Redesigning a nanobody against a DUF1643 domain-containing protein, variant by variant

The target is a DUF1643 domain-containing protein from Acetobacteraceae: MDDLFPERLRPQDRHDPGGKVRLKVSGDVVSQAEFSPCGRYRYTLERRWDGKPFGSPGVCAWLMMNPSTADEQVDDPTVRRARDFSRRWGYGAMVVLNAFALRATKPTMLLEAEDPVGPGNDAAITHWAKQAEKVIAAWGLPPKPLRWRSLDVAALLAQAGVQPMALKITQSGQPSHPLYIAGDTMPVPWVAPAG
The binder is a nanobody, and this is the starting design: QVKLEESGGGLVQAGGSLRLSCAASERTVSDYPMAWFRQAPGAEREFVAVIDQEGDETYYADSVKGRFTISRDNAKVTVYLQMNNLKREDTAVYFCAVDDGGYPDTRESKYDYWGQGTQVTVSS

Computed backbone of the complex, before any changes:
Amino acid sequence: MDDLFPERLRPQDRHDPGGKVRLKVSGDVVSQAEFSPCGRYRYTLERRWDGKPFGSPGVCAWLMMNPSTADEQVDDPTVRRARDFSRRWGYGAMVVLNAFALRATKPTMLLEAEDPVGPGNDAAITHWAKQAEKVIAAWGLPPKPLRWRSLDVAALLAQAGVQPMALKITQSGQPSHPLYIAGDTMPVPWVAPAG
Amino acid sequence: QVKLEESGGGLVQAGGSLRLSCAASERTVSDYPMAWFRQAPGAEREFVAVIDQEGDETYYADSVKGRFTISRDNAKVTVYLQMNNLKREDTAVYFCAVDDGGYPDTRESKYDYWGQGTQVTVSS
């Protein structure tokens, strides 16, 4: 049996509504995403290289702006960059979380959505932030009408007793996206900017 | 529809300088990263420089680092490229582009809105 888990690992069309989906990757890395029942939201993308079951401790959590189908691929540069940082810091796994869980190729699509956050997203963020050994905020510079979410996420993490970190903090106080940040950069505490 | 219009190109001697401008038709463009790309005759279009929405994060192609500076004036919805110490290899059509993403990206495929380009010719 090629499946690593007894529960659903093979979706009818690569997305099993309301469930966890094993994603194809190469090498020793295994990957699993968690979607809403309707498939429009992705709450988590977990990648492990330590051989432990999905959901195990020892993860580095990354809070990005929003998911896209491109970042589910094994060769996605953003996820690979976050993996490289996580491995450099000694973690055996990572989880990608999102300020907005709506799957979108561009942030402007979030502006047009009725609910870009997703009904299960705050719970997913809280759950993983409490388990993660490190939480990296990395959503870059959201469009101005969406920047309210930065404050909400900061409040959510504070209520959970979690101090988020960032690789770089922009002049406006937002946590930079990791893709072009130098690999030897050490994270610093991130504090949400005063509104 | 977003329209981008480059200006400031021309003929310049090696070692000289030029400043390119790209003005956008829509104020909302000031909320997004802007980039310069260039295409030499017979070559693929290549990245030159990108600046984030706030002017904080900038990235440059290795071939232009230290010689070119990208900046923006959001009140005028304009991005600039200051090109110093120009070399023959800098001869190209220069294009301005806008990405409606959340971070400055060096990849051409992320840019949906493009100007028509302005010619820069560096003579020896």
């Amino acid at each position: 049996m090629d499946d690593l888990f007894p529960e659903r690992l093979r979706p009818q069309d690569r997305h099993d509504p309301g469930g966890k989906v094993r994603l194809k990757v190469s090498g020793d890395v295994v990957s699993q995403a968690e979607f809403s029942p309707c498939g429009r939201y992705r709450y988590t993308l977990e990648r492990r290289w330590d051989g432990k079951p999905f959901g195990s401790p020892g993860v580095c959590a990354w809070l990005m702006m929003n998911p896209s189908t491109a970042d589910e691929q094994v060769d996605d540069p953003t996820v690979r960059r976050a993996r490289d940082f996580s491995r450099r810091w000694g973690y055996g796994a990572m989880v990608v979380l999102n300020a907005f869980a709506l799957r979108a190729t561009k942030p402007t699509m979030l502006l047009e959505a009725e609910d870009p956050v997703g009904p299960g997203n705050d719970a997913a963020i809280t759950h993983w932030a409490k388990q993660a050994e490190k939480v990296i905020a990395a959503w870059g510079l959201p469009p101005k009408p969406l920047r309210w979410r930065s404050l909400d996420v900061a409040a959510l993490l504070a209520q959970a007793g979690v101090q988020p970190m960032a690789l770089k903090i922009t002049q406006s106080g937002q946590p930079s996206h990791p893709l072009y940040i130098a690999g030897d950069t050490m994270p610093v505490p991130w504090v949400a900017p005063a509104g | 529809q977003v329209k981008l219009e480059e200006s400031g190109g021309g003929l310049v001697q090696a070692g000289g300088s030029l400043r390119l401008s790209c003005a956008a038709s829509e104020r909302t463009v000031s909320d997004y990263p802007m980039a310069w790309f260039r295409q030499a005759p017979g070559a693929e279009r290549e990245f030159v420089a990108v600046i984030d929405q706030e002017g904080d994060e900038t990235y440059y192609a290795d071939s232009v680092k230290g010689r070119f500076t990208i900046s923006r004036d959001n009140a005028k919805v304009t991005v600039y490229l200051q090109m110093n110490n120009l070399k023959r290899e800098d001869t190209a059509v220069y294009f301005c582009a806008v990405d409606d993403g959340g971070y400055p990206d060096t990849r051409e495929s992320k840019y949906d809105y493009w100007g028509q380009g302005t010619q820069v010719t560096v003579s020896s």

Everything here, structures and binding outcomes alike, is computed; nothing has been measured.

The nanobody meets the target with all three of its variable loops. In CDR2, D52 and Q53 rest on the target's L141, E54 pairs with R147, D56 reaches Q171 and E57 pairs with K168. In CDR3, D100 and D112 pair with K106, G102 bonds to L141 backbone to backbone, Y103 sits against H177, and D105 and T106 meet Y180. In CDR1, D31 pairs with K144 and Y32 touches T108 and P143. So an acidic binder surface faces several basic target residues, with greasy and aromatic patches between them. Each variant below is built on the working design, meaning the best one so far.

What happens if the acid at position 100 in CDR3 becomes a base, D100R?

Result: D100R scores far below the working design, which stays as it was. D100 forms a salt bridge with the target's K106 and a hydrogen bond with T108. Arginine would put a positive charge near that lysine, and repulsion is a likely reason for the predicted loss. The model finds no dependable placement for R100, so its new contacts can't be read.

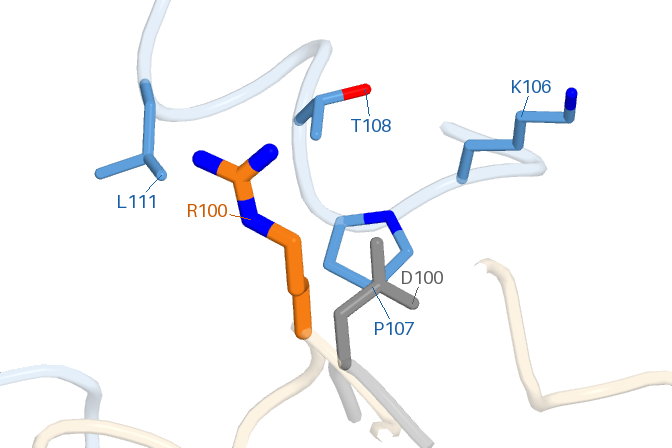
D100R beside the target's K106, P107 and T108, with the old side chain in gray, the new one in orange and target residues in blue. Only one of the repeated predictions is pictured each time, with dashes for its possible hydrogen bonds; the description keeps to bonds found in a majority of the models.

Can Y103, also in CDR3, be exchanged for a long charged side chain, Y103R?

Result: a large predicted loss, and the mutation is not kept. Y103 lies against the target's H177, ring to ring. Arginine gives up the aromatic ring and brings a charge, which probably suits this spot less well. Again the predicted placement is too uncertain to show what replaces the old contact.

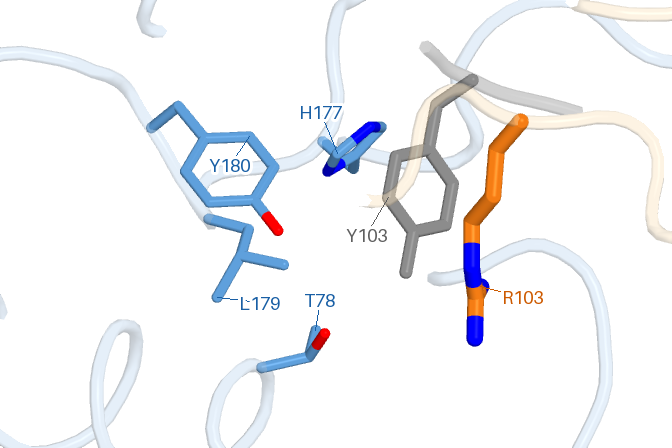
Y103R near the target's H177, L179 and Y180.

What do two neighboring CDR2 mutations, D52L and Q53Y, do together?

Result: the pair is expected to reduce affinity greatly, so the working design is unchanged. Both residues touch the target's L141, and the Q53 side chain also hydrogen-bonds to the backbone there. Tyrosine is much bulkier than glutamine and may not fit the same space, but the two mutations came together and neither can be blamed alone.

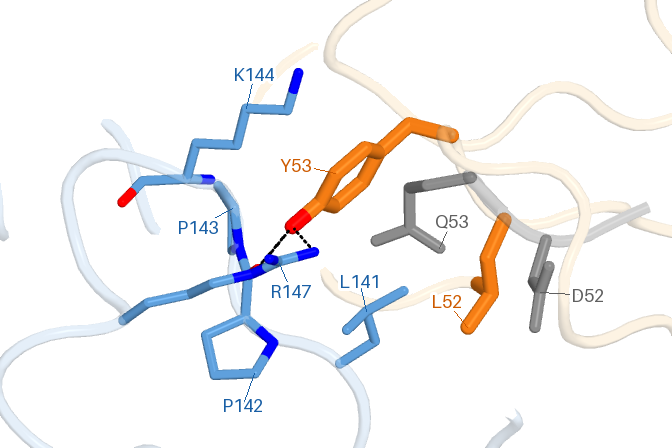
D52L and Q53Y near the target's L141, P142 and P143.

Does a large aromatic side chain suit position 56 in CDR2, as in D56W?

Result: D56W falls far behind in the prediction and is dropped. The D56 side chain hydrogen-bonds to the backbone of the target's Q171. Tryptophan is far larger and carries no negative charge, so it probably can't stand in for the small acid. No trustworthy pose emerges for it.

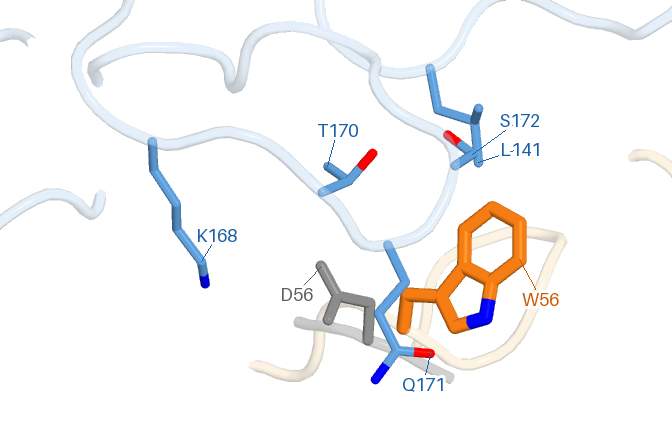
D56W near the target's K168, T170, Q171 and S172.

What if CDR3 gains a tryptophan and loses a tyrosine, G101W with Y111V?

Result: this variant scores far below the working design, which carries on unaltered. G101 only grazes the target's P107, and Y111 has no lasting contact with the target at all. The old contacts therefore don't explain the loss, and nothing here separates the effect of one mutation from that of the other.

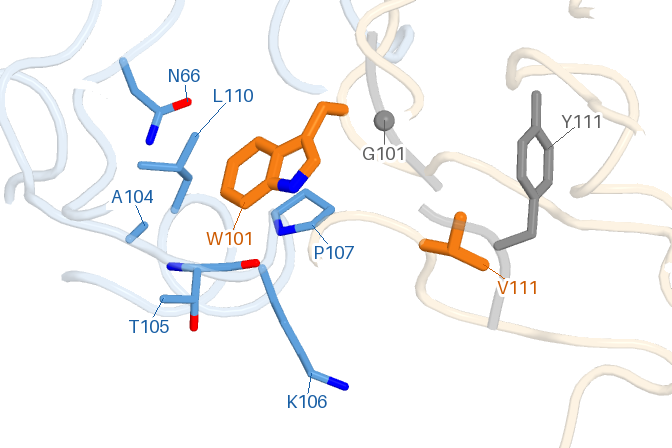
G101W and Y111V near the target's N66, T105, K106 and P107.

Is it the charge of D100 that counts, or just its shape? D100N keeps nearly the same size without the charge.

Result: another large predicted loss, and D100 stays. Asparagine can still form hydrogen bonds, as D100 does with T108, but it can't form a salt bridge with K106. Taken with D100R, this suggests that a negative charge is favored here.

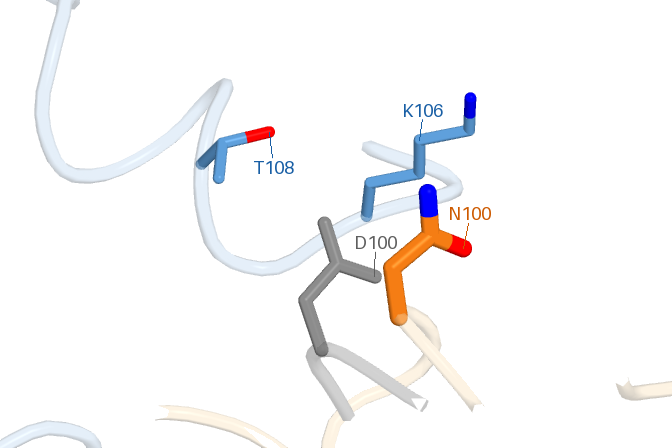
D100N beside the target's K106 and T108.

What does a medium-sized greasy side chain do at position 101, G101L?

Result: G101L is expected to enhance affinity, and it becomes part of the working design. The contacts don't explain why. L101 still only grazes P107, and although D100 gains a hydrogen bond to the backbone of T108, the salt bridges from D100 and D112 to K106 disappear, as does the Q53 bond to L141.

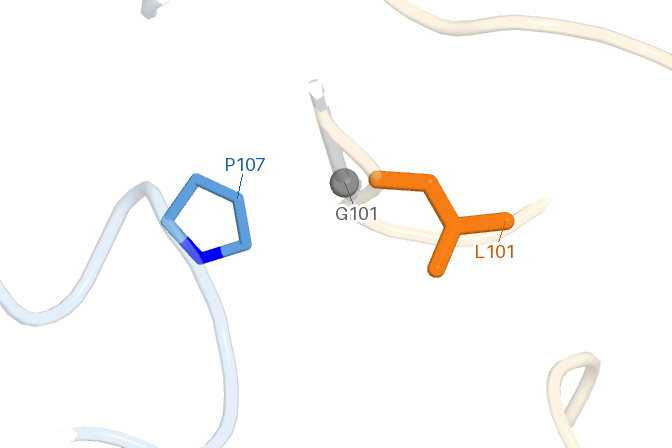
G101L beside the target's P107.

D52 touches a leucine, so would an aromatic ring do better there, as in D52F?

Result: it comes out far behind in the prediction, and D52 is retained. On paper, phenylalanine should like the greasy L141. The ring's size, or the loss of the acid, may be the problem, but with no reliable pose the contacts can't decide between them.

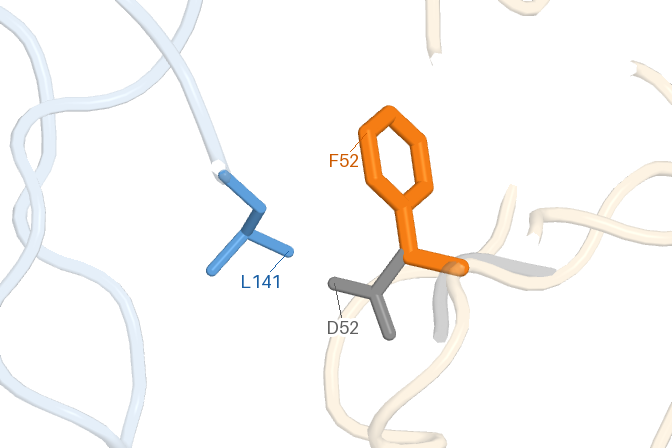
D52F, laid onto the earlier design's pose, near the target's L141.

Can position 56 keep its polarity without its charge while CDR3 turns greasier, D56Q with R107F?

Result: a steep predicted loss for the pair, which is not adopted. D56 bonds to the backbone of Q171, while R107 sits loosely near the target's P77, L179 and Y180. Both mutations remove a charge, which may matter, but their effects can't be told apart.

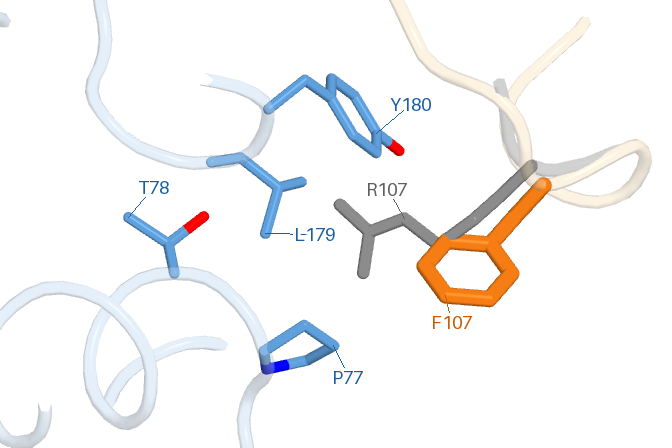
R107F, laid onto the earlier design's pose, near the target's P77, T78, L179 and Y180.

What if CDR1 gains a charge while CDR3 loses one, Y32R with R107L?

Result: this pair is expected to reduce affinity strongly, and the working design stands. Y32 touches the target's T108, and R107 again has only loose contacts. Arginine at 32 gives up an aromatic ring, and leucine at 107 gives up a charge. Either could contribute to the loss.

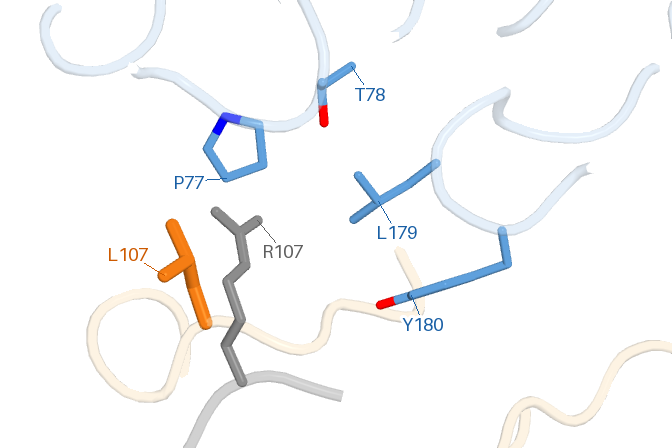
R107L near the target's P77, T78, L179 and Y180.

What follows from removing two acids at once, D56L in CDR2 and D99S in CDR3?

Result: the variant scores far below the working design and is set aside. Here the new contacts can be read. L56 still touches Q171 but has lost its hydrogen bond, and S99 no longer reaches K106, which D99 had held by a salt bridge. D112 picks up a salt bridge to K106 and Q53 regains its bond to L141, yet the prediction still drops. Losing two acids is a plausible cause, with the shares unknown.

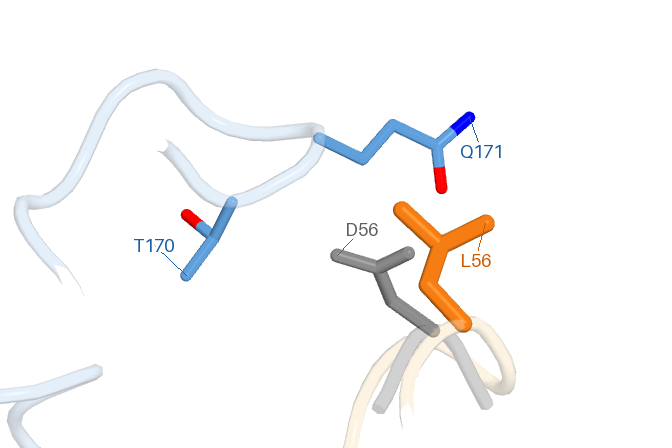
D56L near the target's T170 and Q171.

How much of the side chain at 101 is needed? L101A trims it to a stub.

Result: a large predicted loss, so L101 remains. Alanine offers much less greasy surface than leucine, which may be part of the reason. Still, L101 itself only brushes P107, so the visible contacts don't account for a drop of this size.

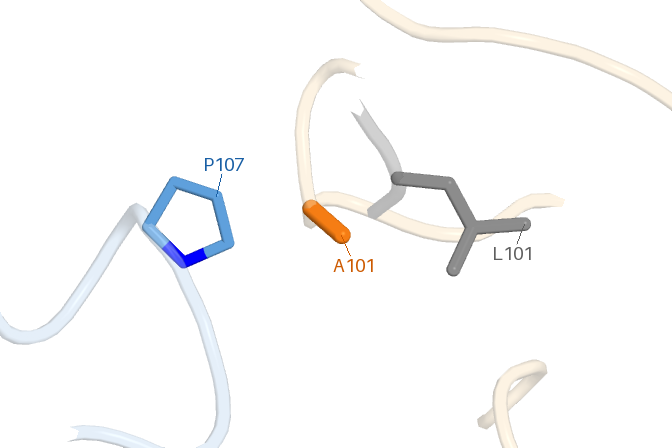
L101A beside the target's P107.

Can Y103 lose its hydroxyl while D105 loses its whole side chain, Y103F with D105G?

Result: the prediction is about level with the working design, which is kept. The pose shifts. F103 stays on H177 and adds M65 and N66, while G105 gives up the hydrogen bond to Y180. Elsewhere, E54 loses its salt bridge with R147 and D56 its bond to Q171, but Q53 regains its bond to L141. Gains and losses seem to offset each other.

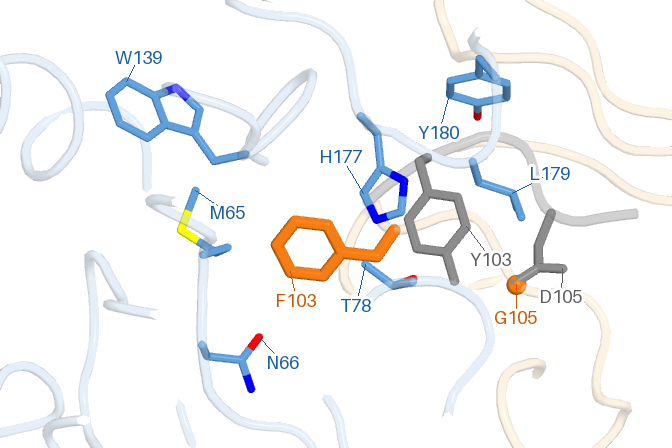
Y103F and D105G near the target's M65, N66, H177 and Y180.

Does the proline at 104 in CDR3 matter, or will another small greasy residue serve, as in P104V?

Result: P104V lands far behind in the prediction, and the proline is kept. P104 makes only light contact with Y180, so lost contact hardly explains the result. Proline is stiffer than valine, and a change in the loop's shape is one possible reason.

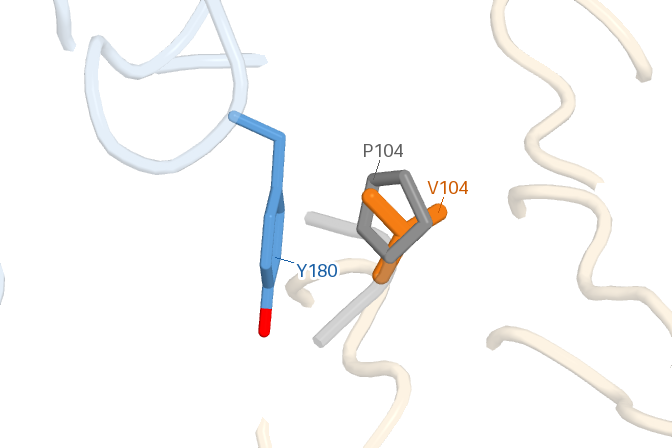
P104V beside the target's Y180.

What does a proline do at position 102, where the glycine bonds to the target through its backbone, G102P?

Result: a predicted gain, and G102P joins the working design. The backbone hydrogen bond to L141 survives, and P102 adds contact with M65 and P107. Q53 again bonds to the backbone of L141, and E54 trades its salt bridge with R147 for a bond to the backbone of Q171. The added greasy surface probably helps.

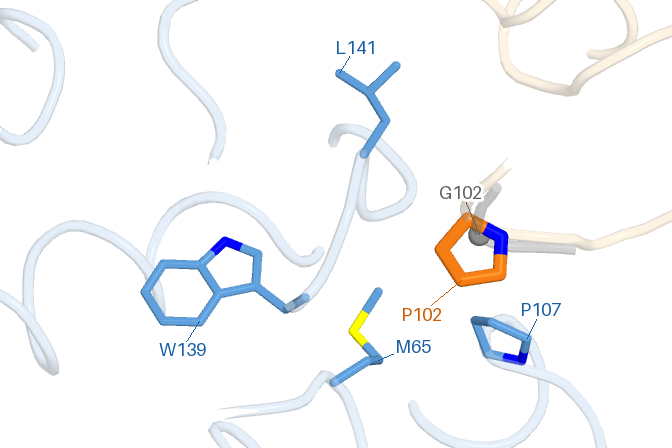
G102P near the target's M65, P107 and L141.

What if CDR2 loses an acid while position 101 takes a large aromatic, E57G with L101W?

Result: the pair scores above the working design and is carried forward. G57 gives up the contacts E57 had with K168 and S176. W101 now covers M65, N66, A104, T105, K106 and P107, where L101 had no lasting contact. The pose shifts, and D100 regains its salt bridge with K106. The broad new aromatic contact is a likely contributor, though E57G can't be ruled out as another.

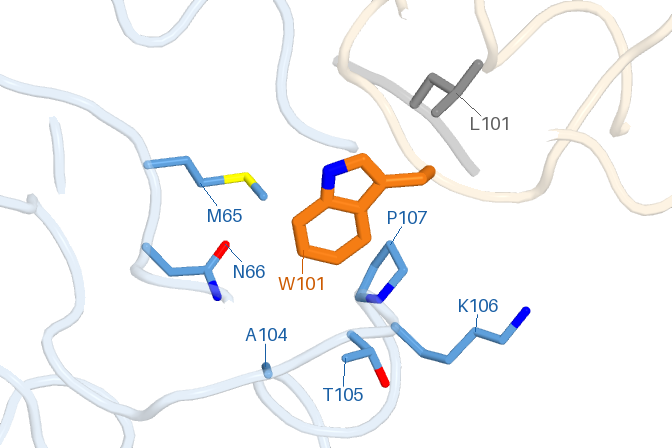
L101W among the target's M65, N66, A104, T105, K106 and P107.

That last variant is the best overall, with a large predicted gain over the starting design. It carries E57G, G101W and G102P: QVKLEESGGGLVQAGGSLRLSCAASERTVSDYPMAWFRQAPGAEREFVAVIDQEGDGTYYADSVKGRFTISRDNAKVTVYLQMNNLKREDTAVYFCAVDDWPYPDTRESKYDYWGQGTQVTVSS

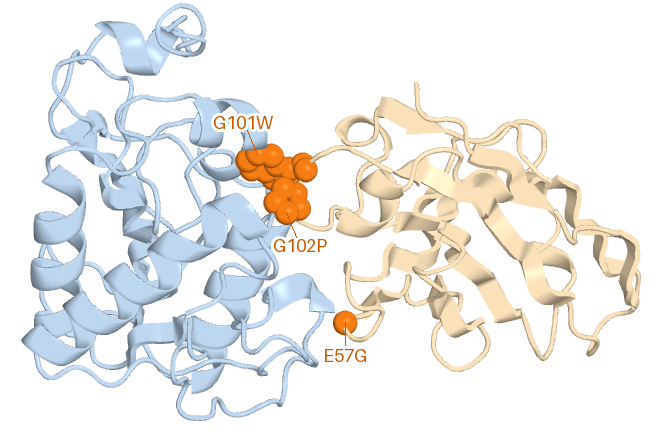
The whole complex, with the target in pale blue, the binder in pale orange and the side chains that differ from the start as orange spheres.

What does this target want from a binder? The predictions favor a CDR3 that combines greasy contact with well-placed acids. At 101, a large side chain does best: leucine scores above glycine, alanine falls far below leucine, and tryptophan is in the best design. Yet tryptophan also appeared in a losing pair, so its surroundings matter. At 102, proline adds contact with M65 and keeps company with P143. At 103, an aromatic ring suits the patch around M65 and H177; arginine does not, while phenylalanine held level alongside a second mutation. Proline is favored over valine at 104.

Near K106, keep the acid at 100, since both arginine and asparagine cost a great deal in the prediction. D112 also pairs with K106 in the final model, and D99 may help, though it was tested only in a pair. R107 is best kept, with some doubt for the same reason: in the final model it pairs with the target's D75 and D76, and both greasy replacements came in losing pairs.

In CDR2, keep D52 and D56. Phenylalanine at 52 and tryptophan at 56 each lose heavily alone, and the other replacements there lost in pairs. In the final model D56 pairs with K168, and Q53 bonds to the backbone of L141, so a polar side chain looks suitable at 53. The acid at 57 appears dispensable, at least alongside W101. Above all, avoid placing positive charge by K106 or bulky side chains in CDR2 where small acids now sit.